Side-chain replacements in a minibinder against a UspA domain protein

The target was a UspA domain-containing protein from Alcaligenaceae, a member of the universal stress protein family. The site consisted of its C-terminal strand, together with neighbouring helices and loops and the start of the chain.

Target sequence, possibly one domain of the full protein: MFKHMLIPIDGSEPSFAAARPAVALARDMRAKVTFLTVTHPFRMLSAEADQIERVRDEYKAYQHDHAQQYLGWAKEICQAADVECEGVEVEHDHPHEAIIEAARKRGCDVIAMGSHGFGGVKAVILGSVTQKVLTHCHIPVLVYR

Starting minibinder, 69 residues long: EEEEEEEDEVERLVSADIKLGDHEFIMYFRVRVPRRPRRSGLYRFTVRFRDADGNELRATAVVRLRRAR

Structure prediction before any mutation:
């Protein structure tokens, strides 16, 4: 029985498509949900330090604004399904590491992620982050088409 | 004479298509299998779920394993 589901959201269509069915499953199992958004650290090489700082600040604000939009959307889904949830924003170079670490720190026992679908026979193609999570994570991972 | 000994086990990543009521997803999970299976072939794993009402639901994953090198 799953008790705590982690749902990573990265702004991609597969991640959005997975959120609603994943929350519906959590509702039916009486599990709580953590939505996780991973933002990428700014990395740029430049000789002008003040230009770097200004660009870095704009980049971080942009990342934060998008993360807050995703988490707001996730909250609405959970409210509609009467599912207890929280949203978490983490800055990390490697999204799969952030996902695995968040699951461990928050006591998640399952991760729900999306995949790319194809027409006809619905084959599953896993993104690079999903493949890395599967390779390194030891709790079950649910993949939605 | 059968040698049924505990061998080194390895984790294998396996998957199952799950249909559970209106839910449909692929579940990836790890199983521990012998490093050197005695035969190649299909292995069956039963996954159990319990819904909020306490009903037990079952799904079966069938996985092909190869004899270890």
């Amino acid at each position: 029985m799953f008790k705590h589901m982690l749902i990573p959201i990265d702004g991609s269509e597969p991640s959005f498509a997975a959120a609603r069915p994943a929350v519906a499953l959590a509702r039916d199992m009486r599990a709580k949900v953590t939505f996780l958004t991973v933002t990428h650290p700014f990395r740029m090489l430049s000789a002008e330090a003040d230009q770097i700082e200004r660009v870095r600040d704009e980049y971080k604000a942009y990342q934060h604004d998008h993360a807050q939009q995703y988490l707001g959307w996730a909250k609405e889904i959970c409210q509609a399904a009467d599912v207890e949830c929280e949203g978490v924003e983490v800055e990390h170079d490697h999204p799969h590491e952030a996902i695995i670490e968040a699951a461990r720190k928050r006591g998640c026992d399952v991760i729900a992620m999306g995949s790319h679908g194809f027409g006809g026979v619905k084959a599953v193609i896993l993104g690079s982050v999903t493949q890395k999570v599967l390779t390194h994570c030891h709790i079950p991972v649910l993949v939605y088409r | 004479e059968e040698e049924e000994e505990e061998e080194d086990e390895v984790e294998r990543l396996v998957s199952a298509d799950i249909k559970l009521g209106d839910h449909e997803f692929i579940m990836y999970f790890r199983v521990r299998v012998p490093r050197r299976p005695r035969r190649s072939g299909l292995y069956r794993f039963t996954v159990r779920f319990r819904d909020a009402d306490g009903n037990e639901l079952r799904a079966t994953a069938v996985v092909r394993l190869r004899r270890a090198r």

In the starting model, the binder's second strand paired with the target's strand through backbone hydrogen bonds from binder Ile26 and Tyr28 to target Val143 and Val141. The binder's first and third strands added contacts on either side. All structures and binding effects reported here were computed, not measured. Each step was made on the best design up to that point, called the reference, and was compared with it.

Step 1. Engineered into the starting design, leucine 13 to glutamate, phenylalanine 25 to tyrosine, isoleucine 26 to proline and aspartate 51 to glutamate greatly loosened predicted binding. The variant could not be placed reliably on the target. In the reference, binder Leu13 had rested on target Leu134, and binder Phe25 on target Leu25, Leu142 and Tyr144. Proline lacks a backbone amide hydrogen and fits strands poorly, so it may have disrupted the pairing with target Val143, although its effect was not isolated. The starting design remained the reference.

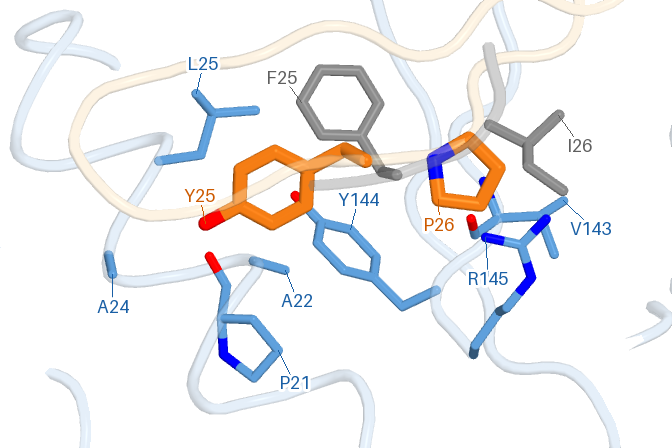
Phenylalanine 25 to tyrosine and isoleucine 26 to proline, laid onto the earlier pose, with old side chains in gray, new ones in orange and target residues, including Leu25, Val143 and Tyr144, in blue. In every panel, a dashed line is a polar contact in that particular model; the description keeps to bonds found in a majority of the models.

Step 2. With serine 15 to glycine, aspartate 17 to glutamate, methionine 27 to isoleucine and valine 47 to tyrosine, the binder's modelled grip on the target tightened. Binder Tyr47 reached target Phe2 and Pro140, where valine had made no lasting contact, and binder Ile27 kept methionine's contacts with target Pro140 and Leu142. Binder position 15 stayed out of the interface, while target Arg145 lost its salt bridge to binder position 17 and its contact with binder Ile26. The new aromatic ring over a nonpolar patch was a plausible source of the gain, but no single replacement could be credited. All four were carried forward.

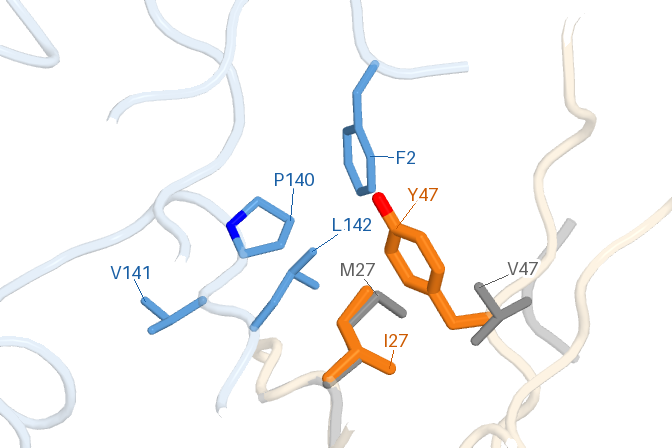
Methionine 27 to isoleucine and valine 47 to tyrosine, with target Phe2, Pro140 and Leu142.

Step 3. Aspartate 51 to lysine, when placed in the reference, shifted predicted binding favorably. Both the old and the new side chain lay against target Asp28 from the binder's third strand. The gain therefore probably came from charge, as a positive group replaced a negative one beside the target's carboxylate. Lys51 became part of the reference.

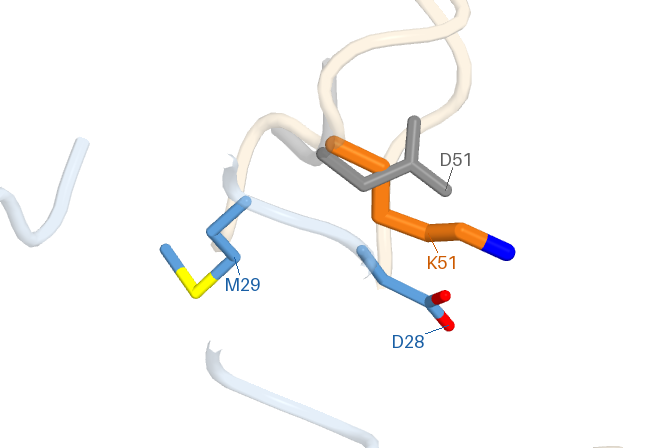
Aspartate 51 to lysine, with target Asp28 and Met29.

Step 4. The computed interaction between the target and the tyrosine 28 to phenylalanine variant was essentially unaffected. Either ring packed against target Leu134 and Val143, and the backbone hydrogen bond to target Val141 persisted. Binder Ile26 also picked up a contact with target Val121. The tyrosine hydroxyl appeared to contribute little, and the reference was retained.

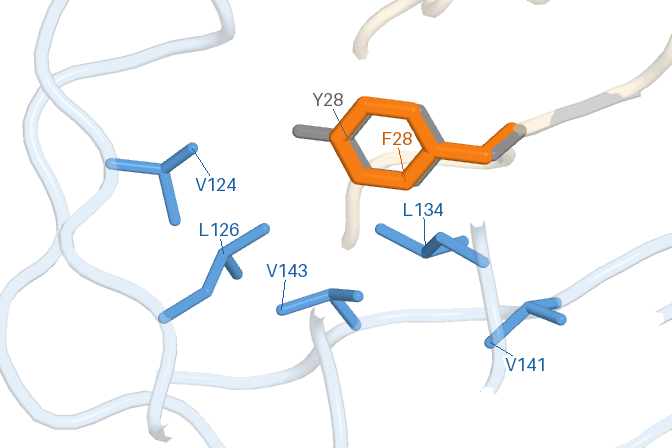
Tyrosine 28 to phenylalanine, with target Leu134, Val141 and Val143.

Step 5. In comparison to the reference, the binder carrying arginine 30 to asparagine showed no clear change in predicted affinity. Binder Arg30, on the second strand, had hydrogen-bonded to the backbone of target Leu134, Thr135 and Cys137 and leaned on target His138. The shorter asparagine only grazed the last two. Arginine's bonds may have been worth little once the cost of desolvating and ordering a long side chain was paid. The replacement was not kept.

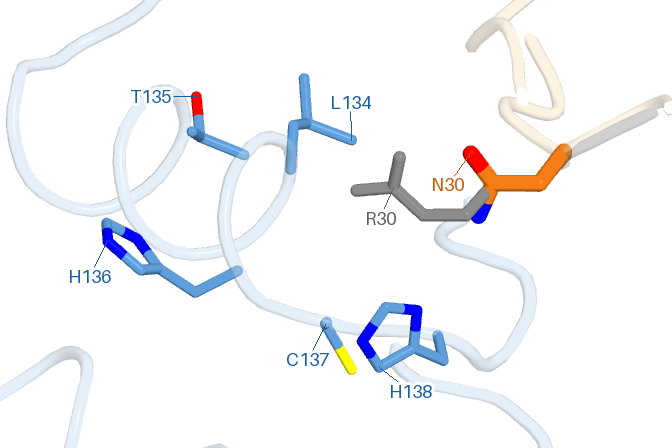
Arginine 30 to asparagine, with target Leu134 through His138.

Step 6. Leucine 57 to histidine was predicted to weaken binding. Binder Leu57, on the fourth strand, had only brushed target Leu25, and histidine made no persistent contact. Target Phe2 exchanged its contact with binder Phe49 for one with binder Ile27, and binder His23 met target Ala24. These shifts did not clearly explain the loss, although a polar ring may have disturbed the binder's nearby packing. Leu57 was retained.

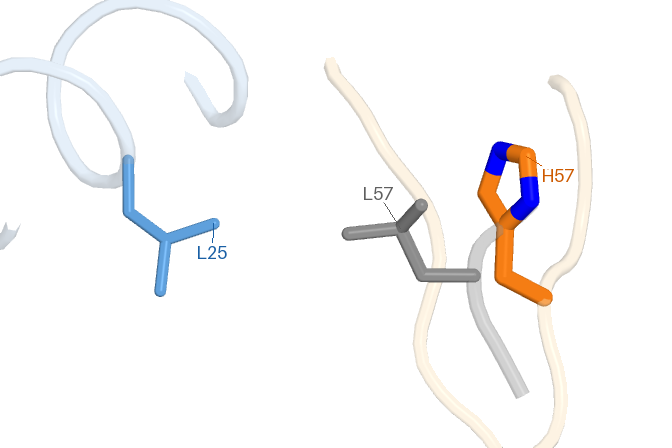
Leucine 57 to histidine, with target Leu25.

Step 7. Engineered into the reference, tyrosine 28 to leucine loosened modelled binding. Leucine kept the packing against target Leu134 and Val143 and the backbone bond to target Val141. It also reached target Leu126, while binder Ile26 reached target Val121, so no missing partner accounted for the result. Since phenylalanine had been tolerated, a broad, flat ring probably covered this surface better than a branched aliphatic group. The reference kept Tyr28.

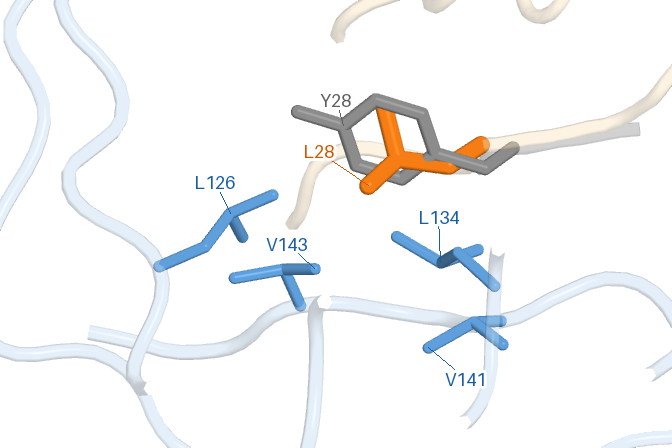
Tyrosine 28 to leucine, with target Leu126, Leu134 and Val143.

Step 8. The predicted grip of the isoleucine 27 to leucine variant loosened. Binder Ile27 had touched both Pro140 and Leu142 of the target, whereas leucine touched only the latter. A new salt bridge from binder Glu17 to target Arg145 and a contact between binder His23 and target Ala24 did not compensate. The two side chains are isomers, which suggested that shape, and with it coverage of target Pro140, mattered here. Ile27 stayed in the reference.

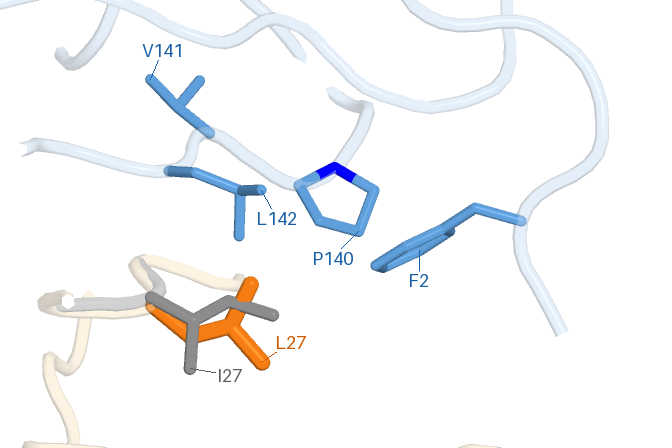
Isoleucine 27 to leucine, with target Phe2, Pro140 and Leu142.

Step 9. Arginine 30 to glutamate, when placed in the reference, left computed binding about where it was. Glutamate gave up arginine's hydrogen bonds to the target backbone, but it stayed against target His138 and hydrogen-bonded to it. Binder Ala52 gained a contact with target Met29. Together with the asparagine result, this tolerance of a charge reversal implied that binder position 30 was permissive. The reference was unchanged.

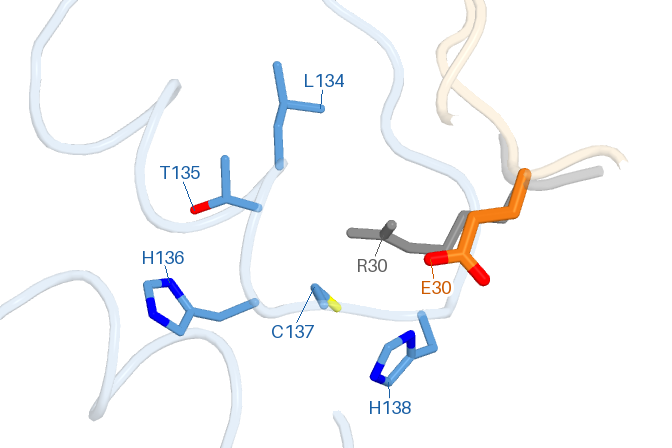
Arginine 30 to glutamate, with target Leu134 through His138.

Step 10. The modelled interaction between the target and the isoleucine 26 to methionine variant was largely unaffected. Methionine lost the side-chain contact with target Val124 but preserved the backbone hydrogen bond to target Val143. This position thus seemed to contribute more through strand pairing than through its side chain. The replacement was not carried forward.

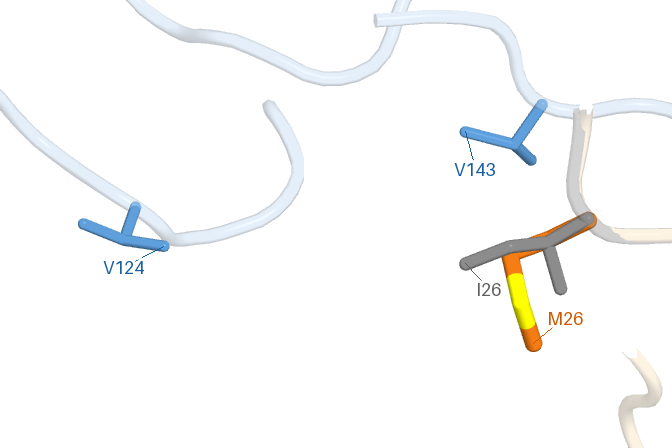
Isoleucine 26 to methionine, with target Val124 and Val143.

Step 11. Compared with the reference, the binder carrying arginine 48 to glutamine showed no appreciable change in predicted affinity. Neither side chain engaged the target steadily. Side chains alternate between the faces of a strand, so this one probably pointed away while its binder neighbours Tyr47 and Phe49 faced the site. Arg48 was retained.

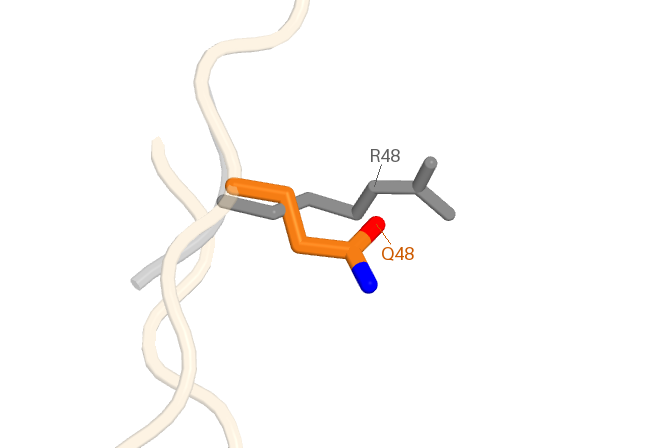
Arginine 48 to glutamine, with no target residue near enough to be drawn.

Step 12. Tyrosine 43 to arginine was predicted to improve binding. This position on the binder's third strand made no lasting contact with the target before or after, so the contacts did not explain the gain. An effect on the binder's own fold or overall charge was possible. The Arg43 variant became the reference.

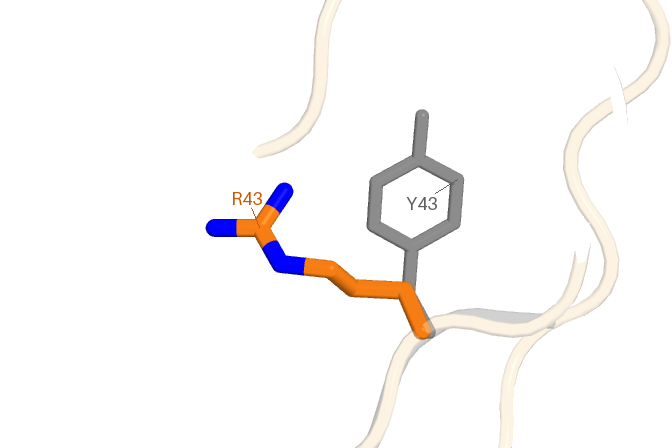
Tyrosine 43 to arginine, with no target residue near enough to be drawn.

Step 13. Introduced together, isoleucine 27 to leucine, tyrosine 47 to leucine, arginine 50 to tyrosine and leucine 57 to valine sharply loosened predicted binding. Binder Leu27 again missed target Pro140, and binder Leu47 lost tyrosine's hold on target Phe2 and Pro140. Binder positions 50 and 57 had made only marginal contacts, and these dwindled. Elsewhere, binder Glu24 lost a salt bridge to target Arg145, and binder Phe49 and Lys51 lost their packing against target Leu142 and Asp28, respectively. Leu27 had been unfavorable alone, and further uncovering of the same nonpolar patch plausibly deepened the loss. None of the four was kept.

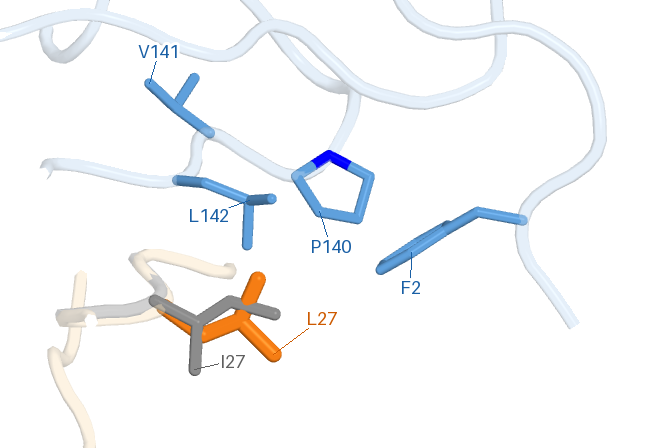
Isoleucine 27 to leucine in the combined variant, with target Phe2, Pro140 and Leu142.

Step 14. With phenylalanine 25 to valine, isoleucine 26 to tryptophan, tyrosine 28 to isoleucine and arginine 30 to threonine, the computed grip loosened greatly. The backbone pairing survived, but binder positions 25, 26 and 28 lost side-chain packing against target Leu25, Val124 and Val143, respectively, and binder Thr30 made no stable contact. Binder His23 left target Leu25 and Asp28 for target Pro21, binder Leu20 met target Leu25, and binder Phe49 lost target Leu142. Strand pairing apparently could not make up for thinner side-chain packing, although the individual effects were not separable. The reference stood.

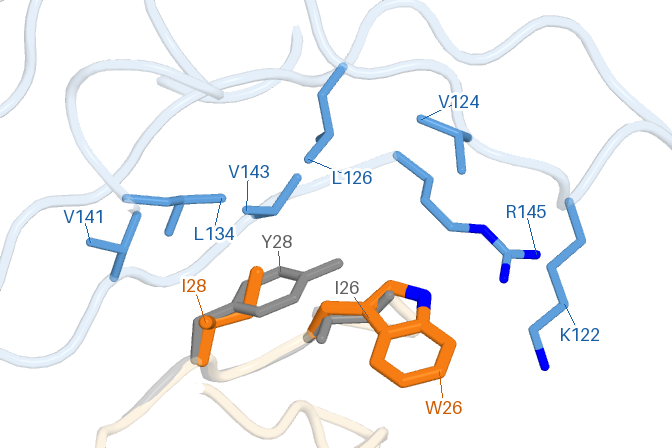
Isoleucine 26 to tryptophan and tyrosine 28 to isoleucine, with target Val124, Leu134, Val141 and Val143.

Step 15. Glutamate 17 to aspartate, isoleucine 27 to methionine, tyrosine 47 to valine and lysine 51 to aspartate, when placed in the reference, shifted predicted binding very unfavorably. All four restored starting residues. Binder Met27 still covered target Pro140 and Leu142 and added target Phe2, while binder Asp17 and Val47 had no consistent target partner. Binder Lys51, by then modelled in a salt bridge with target Asp28, gave way to a like charge that scarcely reached it. The binder's Glu24 and Phe49 again parted from target Arg145 and Leu142. The result agreed with steps 2 and 3, and the reversions were discarded.

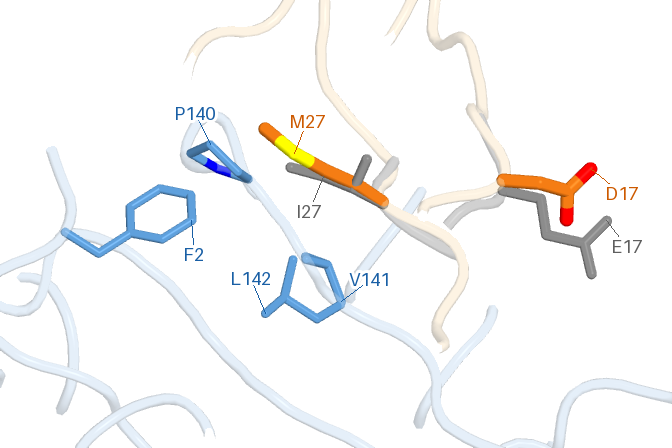
Isoleucine 27 to methionine and glutamate 17 to aspartate, with target Phe2, Pro140 and Leu142.

Step 16. The predicted interaction with the tyrosine 28 to phenylalanine variant, now made on the Arg43 reference, was again about the same. Packing against target Leu134 and Val143 and the backbone bond to target Val141 were all preserved, supporting the inference that the ring mattered more than the hydroxyl. The reference kept Tyr28.

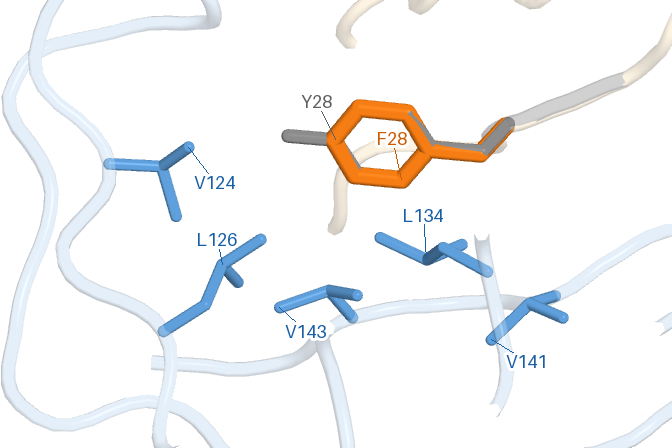
Tyrosine 28 to phenylalanine, with target Leu134, Val141 and Val143.

Step 17. In comparison to the reference, the binder carrying glutamate 11 to arginine, isoleucine 26 to alanine, phenylalanine 49 to tyrosine and arginine 50 to lysine showed a large loss of predicted affinity. Binder Ala26 kept its backbone bond but fell short of target Val124, and binder Tyr49 held target Phe2 and Met29 but not Leu142. Binder Lys50 settled against target Met1. Target His138 lost its contacts with binder positions 11 and 30, and the salt bridge between binder Lys51 and target Asp28 disappeared. Several small losses may have added up, but none could be singled out. The variant was not adopted.

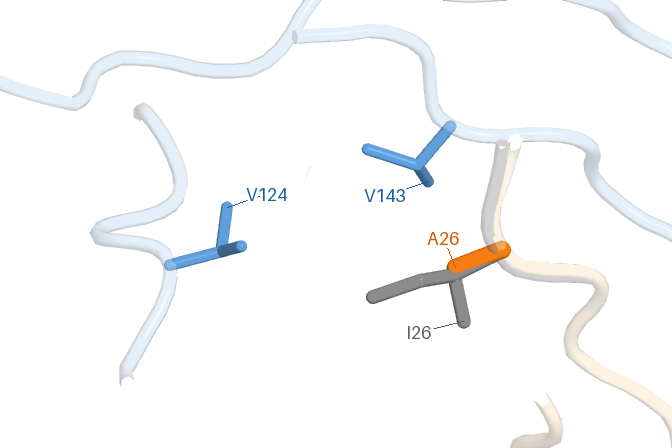
Isoleucine 26 to alanine, with target Val124 and Val143.

The best design overall came from step 12 and was predicted to bind far better than the starting design. It carried Gly15, Glu17, Ile27 and Tyr47 from step 2, Lys51 from step 3 and Arg43 from step 12.

Final sequence: EEEEEEEDEVERLVGAEIKLGDHEFIIYFRVRVPRRPRRSGLRRFTYRFRKADGNELRATAVVRLRRAR

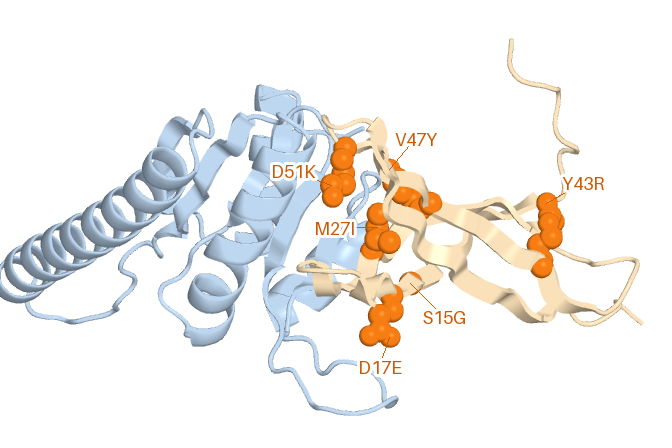
The whole final complex, with the target in pale blue, the binder in pale orange and the side chains that differ from the start as orange spheres.

The predictions favored a binder strand paired with target Val141 and Val143 through the backbone of positions 28 and 26, with nonpolar side chains packed around it. Binder position 28 was best served by an aromatic ring, either tyrosine or phenylalanine, and position 27 by isoleucine spanning target Pro140 and Leu142. The best model also placed binder Phe25 on target Leu25, Leu142 and Tyr144, binder Tyr47 on target Phe2 and Pro140, and binder Phe49 on target Phe2, Met29 and Leu142, although these rings were varied only in groups. At the polar rim, a positive residue was favored at binder position 51 beside target Asp28, which also hydrogen-bonded to binder His23 and the backbone of binder Ala52, while binder Glu24 paired with target Arg145. Binder Arg43 was favored for reasons the contacts did not reveal, and binder positions 30 and 48 tolerated the single replacements tried.

The predictions disfavored leucine at binder position 27 or 28, histidine at 57 and aspartate at 51. On the weaker evidence of combined replacements, they also argued against proline in the pairing strand and against exchanging the interface rings for smaller aliphatic side chains.